# Reshaping an antibody interface on a bacterial dehydratase

An arginine stood out on the helical surface of the target, a putative pterin-4-alpha-carbinolamine dehydratase from Pontibacillus. In the starting complex it faced opposite charges at once, an aspartate and an arginine from the light chain of an antibody Fv. All structures and outcomes here were computed rather than measured, and real binding may differ.

Target sequence: MSTLSQTEIKQKHEDIPQWEVKDEVEIERVYTFAQYKDGLEFVQQIGTIADEKDHHPSIRLEYKEVIVALTSHDVGGLTNRDFDLAQRFDEVYENRK

Starting design: VH: EVTLKESGPALVKPTQTLTLTCTFSGFSLSTSGVGVGWIRQPPGKALEWLANINYNGKNKYNPSLKNRLTISKDTSKNQVVLTMTNMDPVDTATYYCARVVFRYFDVWGQGTMVTVSS VL: DIQMTQSPSSLSASVGDRVTITCLASEDVDGRLAWYQQKPGKAPKLLIYAAFVLQSGVPSRFSGSGSGTDYTLTISSLQPEDFATYYCQQGYSYPLTFGGGTKVEIK

Predicted structure:
């Protein structure tokens, strides 16, 4: 498994447009919630997905936000796993309404 | 509150073109990841996906029907239109429109029964 | 195309029973699976998306599980209002495809 090229990152980013690509090595999204407990529930749901995929994000739970960051530490950059997982998380978030 | 409602003819003759309109409220097709899809169900049978239209206008069609289907939107009227050509009695079904978020249909219209018969 | 096979095609159970419905995908659908409930004469209602996430307003007796190709809908204690047909649907790849349905009848 190798890191994605700049062209591949740009293409994959189209599927997750609300994520920020940082330095071509990391992707990050801030998810917002009306209540703290909704963010906590979201953390549990995305944690379940991360365990299933054996690929884990950095998660920061704030009062009304959850900040999620993904990178592939084993290769030192972004891979398909990062973008696939980001899409899974977006699906959970957007269908919660 | 999100709602969708199908409208169109209840009876269509074989070879005619069916035009169905989905009028929706409570959401916008300009929202990323949000779209409207059409699903049909013949009497007593399973659900069959027909087409999706998303906020970015990239339409997806069931390939078994792709030459017969056209989906379009009028965002100023909160409407989505499905056109299906060359109708046949086997196309007799209840036709639903539904909001799709990514790939799941979270709110459905009540459906409209379309009978194809001479 | 990804074919979705539901089993059983129908079942009868008593109020209070635990009911399990299975959905098999012909290919790995990576957890992109939904369950719908449809009562006679009504539109389908989304129960579960992303294989395990309960839609808002759906009773907690409904749950979803599975991964890869094998997915399960469970009703922990069947209620009279659960008399319906249940459909799975994969959201992994186009065309989107539904299972053939499972009709749940209450004895």
């Amino acid at each position: 498994m190798s890191t994605l090229s700049q062209t591949e990152i740009k293409q994959k980013h189209e599927d997750i447009p609300q994520w920020e690509v940082k330095d071509e090595v990391e992707i990050e999204r801030v998810y917002t919630f009306a209540q703290y407990k909704d963010g906590l529930e979201f953390v549990q749901q995305i944690g379940t997905i991360a365990d299933e995929k054996d690929h884990h994000p950095s998660i920061r739970l704030e009062y009304k936000e959850v900040i999620v960051a993904l990178t592939s530490h084993d290769v030192g950059g972004l891979t398909n796993r990062d973008f696939d997982l980001a899409q899974r998380f977006d699906e959970v978030y957007e269908n919660r309404k | 509150e999100v709602t969708l409602k199908e409208s169109g003819p209840a009876l269509v003759k074989p070879t005619q073109t069916l035009t169905l309109t989905c009028t929706f409220s409570g959401f916008s097709l300009s929202t990323s990841g949000v779209g409207v899809g059409w699903i049909r169900q013949p009497p007593g049978k399973a659900l069959e996906w027909l087409a999706n239209i998303n906020y970015n206008g990239k339409n997806k069609y069931n390939p078994s029907l792709k030459n017969r289907l056209t989906i379009s939107k009028d965002t100023s009227k909160n409407q989505v239109v499905l056109t299906m050509t060359n109708m046949d009695p086997v196309d007799t079904a209840t036709y639903y429109c539904a909001r799709v978020v990514f790939r799941y249909f979270d709110v459905w219209g009540q459906g409209t029964m379309v009978t194809v018969s001479s | 195309d990804i074919q979705m096979t539901q089993s059983p095609s129908s079942l009868s159970a008593s109020v209070g029973d635990r009911v399990t419905i299975t959905c098999l995908a012909s290919e790995d659908v990576d957890g992109r699976l939904a369950w719908y409930q449809q009562k006679p004469g009504k539109a389908p209602k989304l129960l579960i998306y992303a294989a395990f996430v309960l839609q808002s307003g759906v009773p907690s007796r409904f749950s979803g599980s599975g991964s890869g190709t094998d997915y399960t809908l469970t009703i922990s204690s069947l209620q009279p209002e659960d008399f319906a047909t249940y459909y799975c649907q994969q959201g992994y790849s186009y065309p989107l495809t539904f299972g053939g349905g499972t009709k749940v009848e209450i004895k």

Numbering runs sequentially along each chain, and binder residues are labelled heavy or light. Each mutant was made from the running best and compared with it.

## 1. Light Y49L

Light Tyr49, in the framework, lay against target Val92 and Asn95 and hydrogen-bonded to the backbone of Val92 and Arg96. The predicted verdict on Y49L was reduced binding. Leucine kept only the Asn95 contact, probably because it lacks the ring's reach and the hydroxyl.

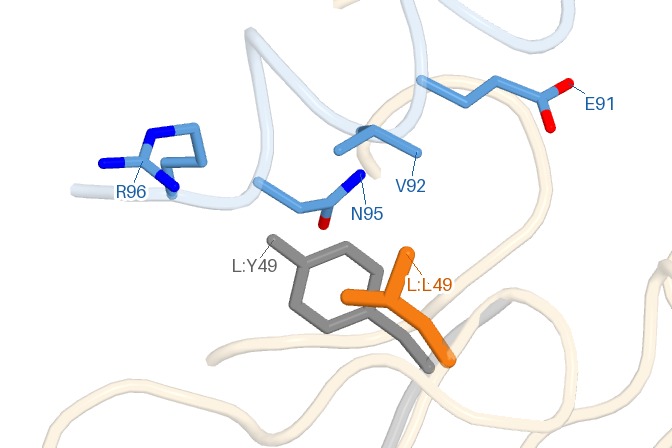
Light Y49L, with the old side chain gray, the new one orange, and target Glu91, Val92, Asn95 and Arg96 blue. The close-ups each come from a single predicted structure, whose polar contacts are dashed; the description keeps to bonds found in a majority of the models.

## 2. Light D30E

Light Asp30, in CDR-L1, formed salt bridges with target Lys53 and Arg88, plus a backbone hydrogen bond to Arg88. Following D30E, modelled binding was reduced. Glutamate lost the Arg88 salt bridge but kept the rest, suggesting that its extra carbon placed the charge less well.

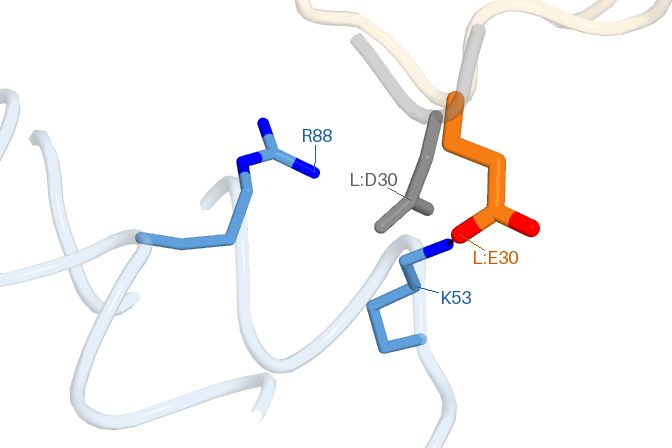
Light D30E with target Lys53 and Arg88.

## 3. Light D30R

This swap reversed the charge of light Asp30, the partner of target Lys53 and Arg88. The computed outcome for engagement of the target was a large loss. Arginine could not be placed reliably, so repulsion from those basic residues was a plausible cause without a structure to confirm it.

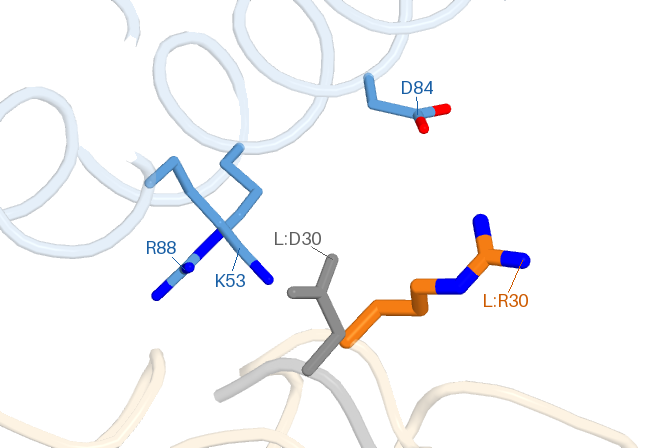
Light D30R with target Lys53, Asp84 and Arg88.

## 4. Heavy D106N

Heavy Asp106, in CDR-H3, had no lasting contact with the target. After D106N, the binder was predicted to hold on more tightly, and this mutant became the running best.

The new amide hydrogen-bonded to target Asn95, which also gained a backbone hydrogen bond from heavy Val101 and contact with heavy Tyr104. Heavy Arg99 bonded to the backbone of target Lys97, although light Asp30 lost its salt bridge to target Arg88. Unlike aspartate, an asparagine side chain can donate hydrogen bonds, which may have settled the loop against the helix end.

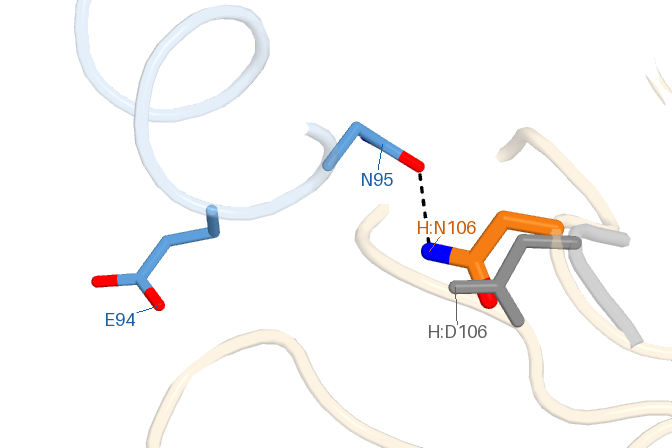
Heavy D106N with target Glu94 and Asn95.

## 5. Light D30N

Light Asp30 now had a salt bridge to target Lys53 and its backbone bond to Arg88. D30N on the target: probable impairment, according to the prediction. Asparagine kept the backbone bond but offered Lys53 only a hydrogen bond. With size nearly unchanged, the missing charge was the likely cost.

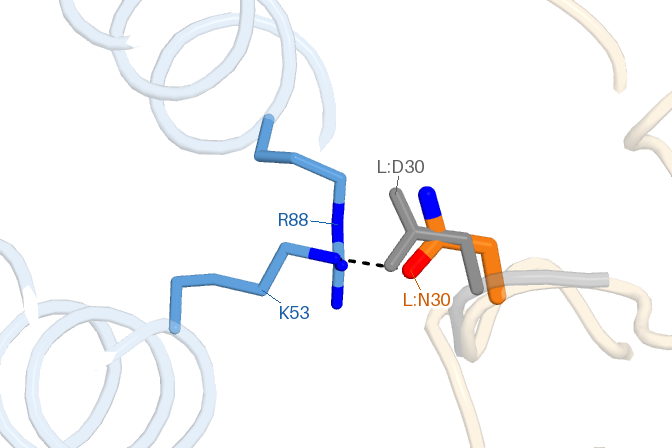
Light D30N with target Lys53 and Arg88.

## 6. Light R32L

Light Arg32, in CDR-L1, rested against target Arg88 despite their like charges and formed a salt bridge with Glu91. Assuming the binder acquired R32L, the complex was expected to be far less stable.

Leucine still touched target Arg88 but lost the bridge. CDR-H3 contacts also shifted, with heavy Arg99 moving from target Lys97 to Glu94 and heavy Val101 losing its backbone bond. Pairing with target Glu91 apparently outweighed any repulsion between the arginines.

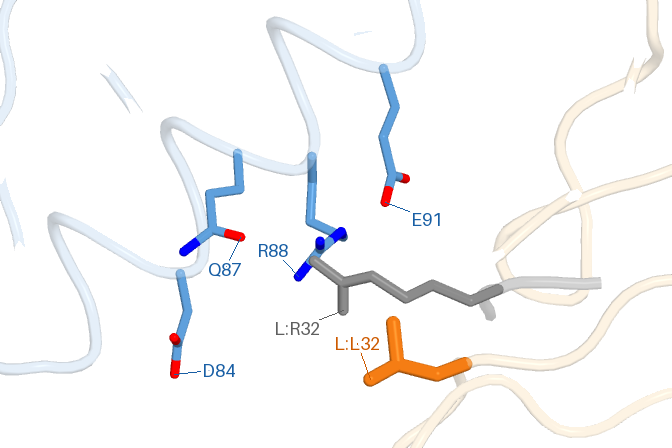
Light R32L with target Asp84, Gln87, Arg88 and Glu91.

## 7. Heavy F102Y

Heavy Phe102, in CDR-H3, lay across target Asp90, Glu91 and Glu94. The modelled verdict on F102Y was improved binding, and the swap was carried forward. Tyrosine touched the same residues, so the contacts did not explain the gain. Its hydroxyl may simply have suited this polar, acidic surface.

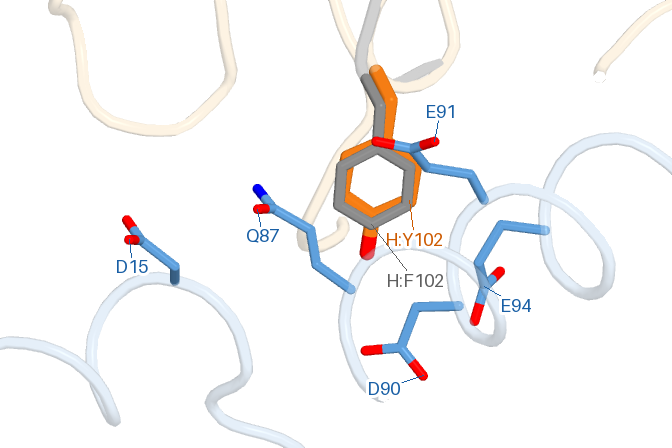
Heavy F102Y with target residues including Asp90, Glu91 and Glu94.

## 8. Light Y49R

Light Tyr49 still covered target Val92 and Asn95 and bonded to the Val92 backbone. Following Y49R, predicted binding was sharply reduced. Arginine bonded to the backbone of both and touched Asn95 and Arg96, but no longer lay against Val92. Leucine had lost that packing too, suggesting that extra hydrogen bonds could not replace it.

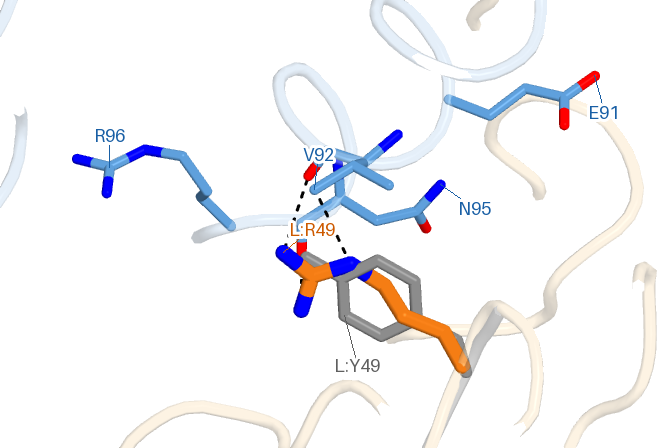
Light Y49R with target Glu91, Val92, Asn95 and Arg96.

## 9. Heavy V101L

Heavy Val101, in CDR-H3, nestled against target Glu94 and Asn95, with a backbone bond to the latter. The expected outcome of V101L for engagement was a large loss. Leucine kept the Asn95 contacts but left Glu94, and heavy Asn106 lost its hydrogen bond. The longer side chain probably disturbed a close fit.

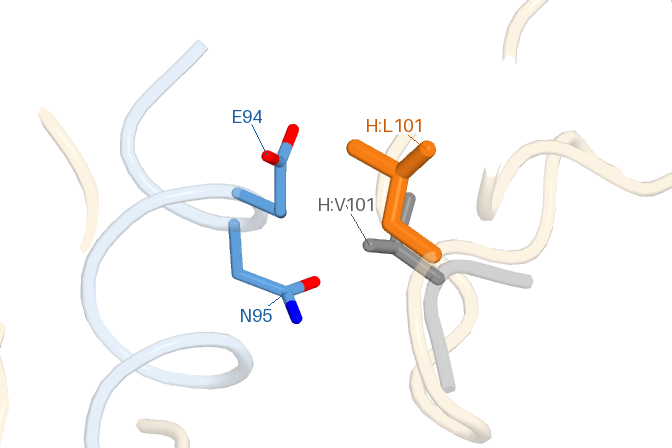
Heavy V101L with target Glu94 and Asn95.

## 10. Heavy N106D

Heavy Asn106 hydrogen-bonded to target Asn95, and this swap restored the starting aspartate. After N106D, the modelled binder held on more loosely than the running best. That bond vanished, along with the contacts that heavy Arg99, Val101 and Tyr104 had gained in mutant 4, supporting the idea that the amide organized its neighbours.

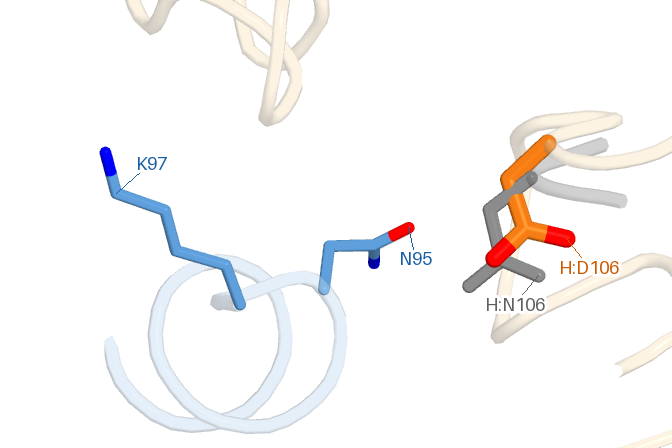
Heavy N106D with target Asn95 and Lys97.

## 11. Heavy Y102K

Heavy Tyr102 spanned the acidic patch of target Asp90, Glu91 and Glu94. Y102K on the target: probable severe impairment, as computed. Lysine touched only Glu91, while heavy Tyr104 left target Asn95 for Glu91 and heavy Arg99 released target Lys97. A broad ring seemed to matter more here than a complementary charge.

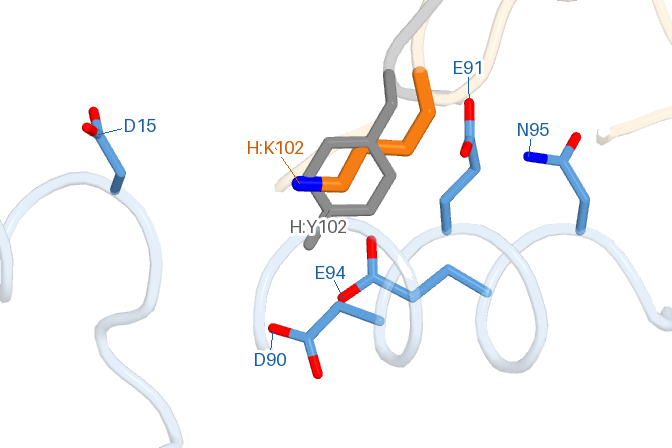
Heavy Y102K with target residues including Asp90, Glu91 and Glu94.

## 12. Light D30Q

Light Asp30 paired with target Lys53 and made a backbone bond to Arg88. With D30Q in place, the complex was predicted to be less stable. Glutamine reduced the salt bridge to a hydrogen bond, and light Val53 lost touch with target Val92. Again, a neutral amide appeared a poor substitute for the short acid.

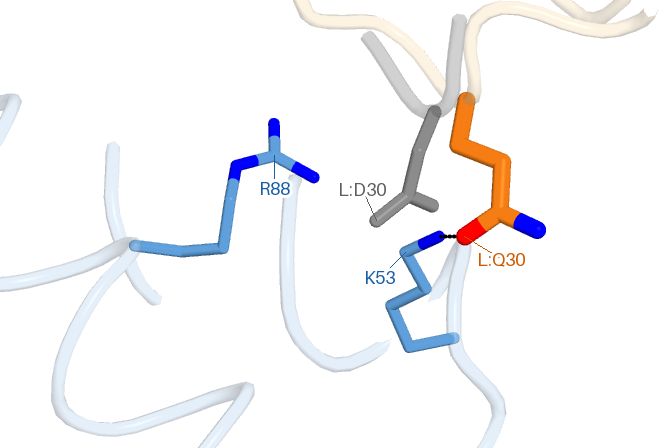
Light D30Q with target Lys53 and Arg88.

## 13. Heavy R99Y

Heavy Arg99, in CDR-H3, hydrogen-bonded to the backbone of target Lys97. The computed verdict on R99Y was essentially unchanged binding, and arginine stayed. Tyrosine found no consistent partner, but heavy Asn106 gained a bond to the backbone of target Asn95, perhaps offsetting the loss.

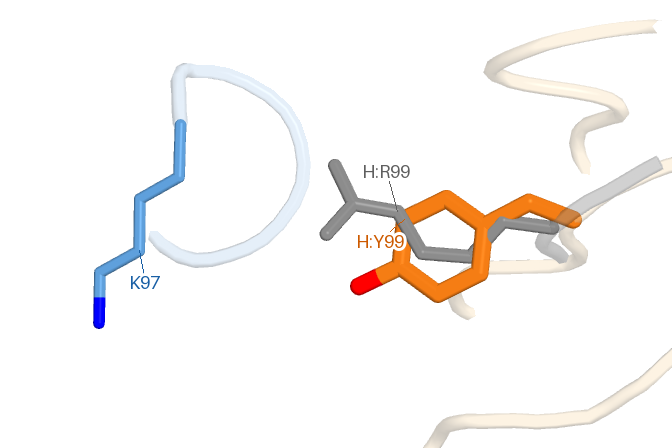
Heavy R99Y with target Lys97.

## 14. Heavy N106I

This swap replaced heavy Asn106, hydrogen-bonded to target Asn95, with a nonpolar residue. Following N106I, expected binding was greatly reduced. Isoleucine touched target Asn95 without bonding, heavy Tyr104 lost that residue, and light Val53 lost target Gln45 and Val92. Like aspartate, isoleucine lacks a side-chain donor, and its branched bulk may have added to the damage.

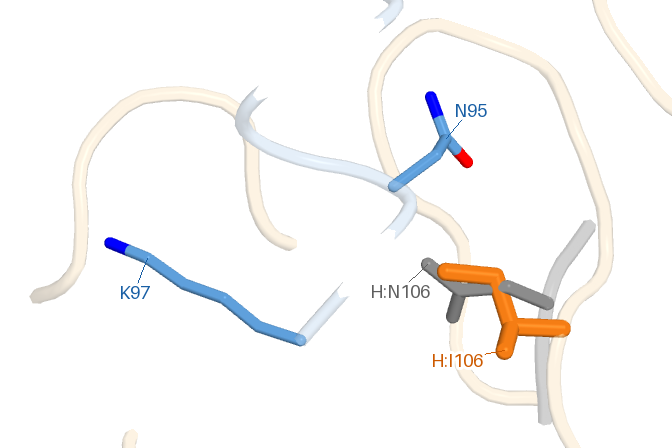
Heavy N106I with target Asn95 and Lys97.

## 15. Heavy Y104L

Heavy Tyr104, in CDR-H3, leaned on target Asn95. The predicted outcome of Y104L for engagement was a loss. Leucine contacted target Glu91 instead, and heavy Tyr102 gained a hydrogen bond to target Asp90. These apparently did not make up for the ring's contact with Asn95.

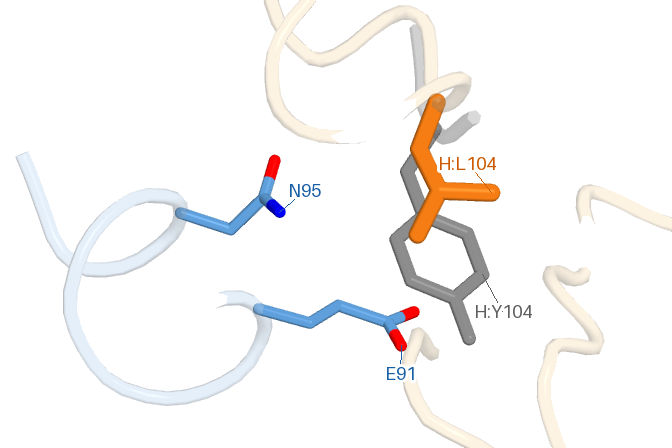
Heavy Y104L with target Glu91 and Asn95.

## 16. Heavy F105I

Heavy Phe105, in CDR-H3, made no persistent contact with the target. After F105I, the binder was expected to hold on more tightly than the running best, and the swap was kept. Isoleucine made none either, leaving the gain unexplained by contacts. An effect on loop shape or on packing between the heavy and light chains was possible.

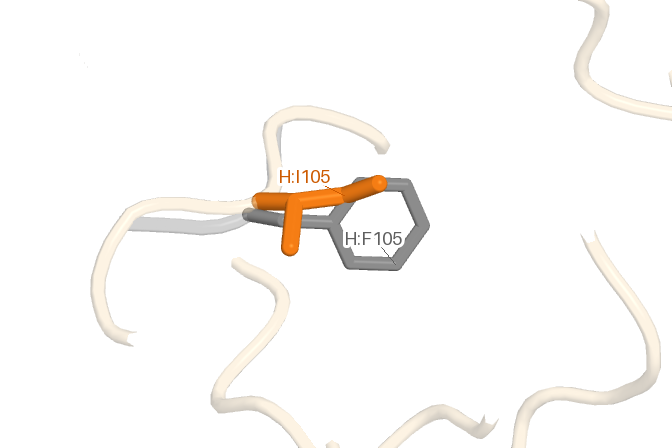
Heavy F105I, with no target residue near enough to be drawn.

## 17. Light R32N

Light Arg32 still lay along target Arg88 and paired with Glu91. R32N on the target: probable severe impairment, as modelled. Asparagine only grazed Arg88 and lost the salt bridge. Heavy Ser32, Val34 and Arg99 found new contacts, but heavy Val101 lost its backbone bond and heavy Tyr102 left target Glu94. The resemblance to R32L suggested that the bridge helped orient the whole Fv.

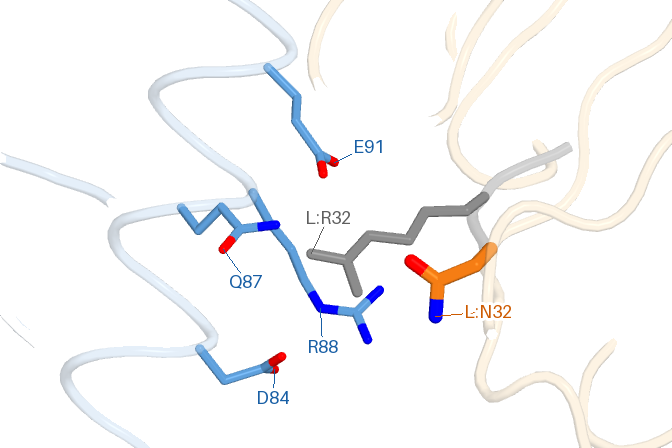
Light R32N with target Asp84, Gln87, Arg88 and Glu91.

## The final design and what the target favored

The overall best was mutant 16, carrying heavy D106N, F102Y and F105I. It was predicted to bind far better than the start, and its interface was modelled with confidence.

Final design: VH: EVTLKESGPALVKPTQTLTLTCTFSGFSLSTSGVGVGWIRQPPGKALEWLANINYNGKNKYNPSLKNRLTISKDTSKNQVVLTMTNMDPVDTATYYCARVVYRYINVWGQGTMVTVSS VL: DIQMTQSPSSLSASVGDRVTITCLASEDVDGRLAWYQQKPGKAPKLLIYAAFVLQSGVPSRFSGSGSGTDYTLTISSLQPEDFATYYCQQGYSYPLTFGGGTKVEIK

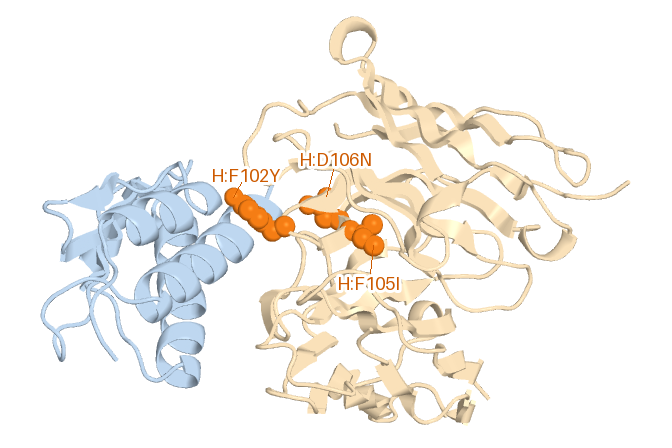
The final complex, with the target pale blue, the binder pale orange and the side chains changed from the start as orange spheres.

Around target Asn95, the predictions favored a closely fitted CDR-H3: compact valine at heavy 101, a ring at heavy 104 and a hydrogen-bonding amide at heavy 106. Over target Asp90, Glu91 and Glu94, they preferred an aromatic residue at heavy 102, with tyrosine the best tried. Isoleucine was favored at heavy 105 without direct contact, and heavy 99 tolerated tyrosine.

On the light chain, they favored a short acid at 30 for target Lys53 and Arg88, arginine at 32 for target Glu91, and tyrosine at 49 against target Val92. Light Phe52 and Val53 met the helix bearing target Gln45 but were never varied.

The predictions argued against lengthening, neutralizing or reversing the acid at light 30, removing the salt bridge at light 32, enlarging heavy 101 to leucine, or putting an acidic or nonpolar residue at heavy 106. They also disfavored replacing the rings at light 49, heavy 102 and heavy 104, even when the substitute offered a complementary charge or extra hydrogen bonds.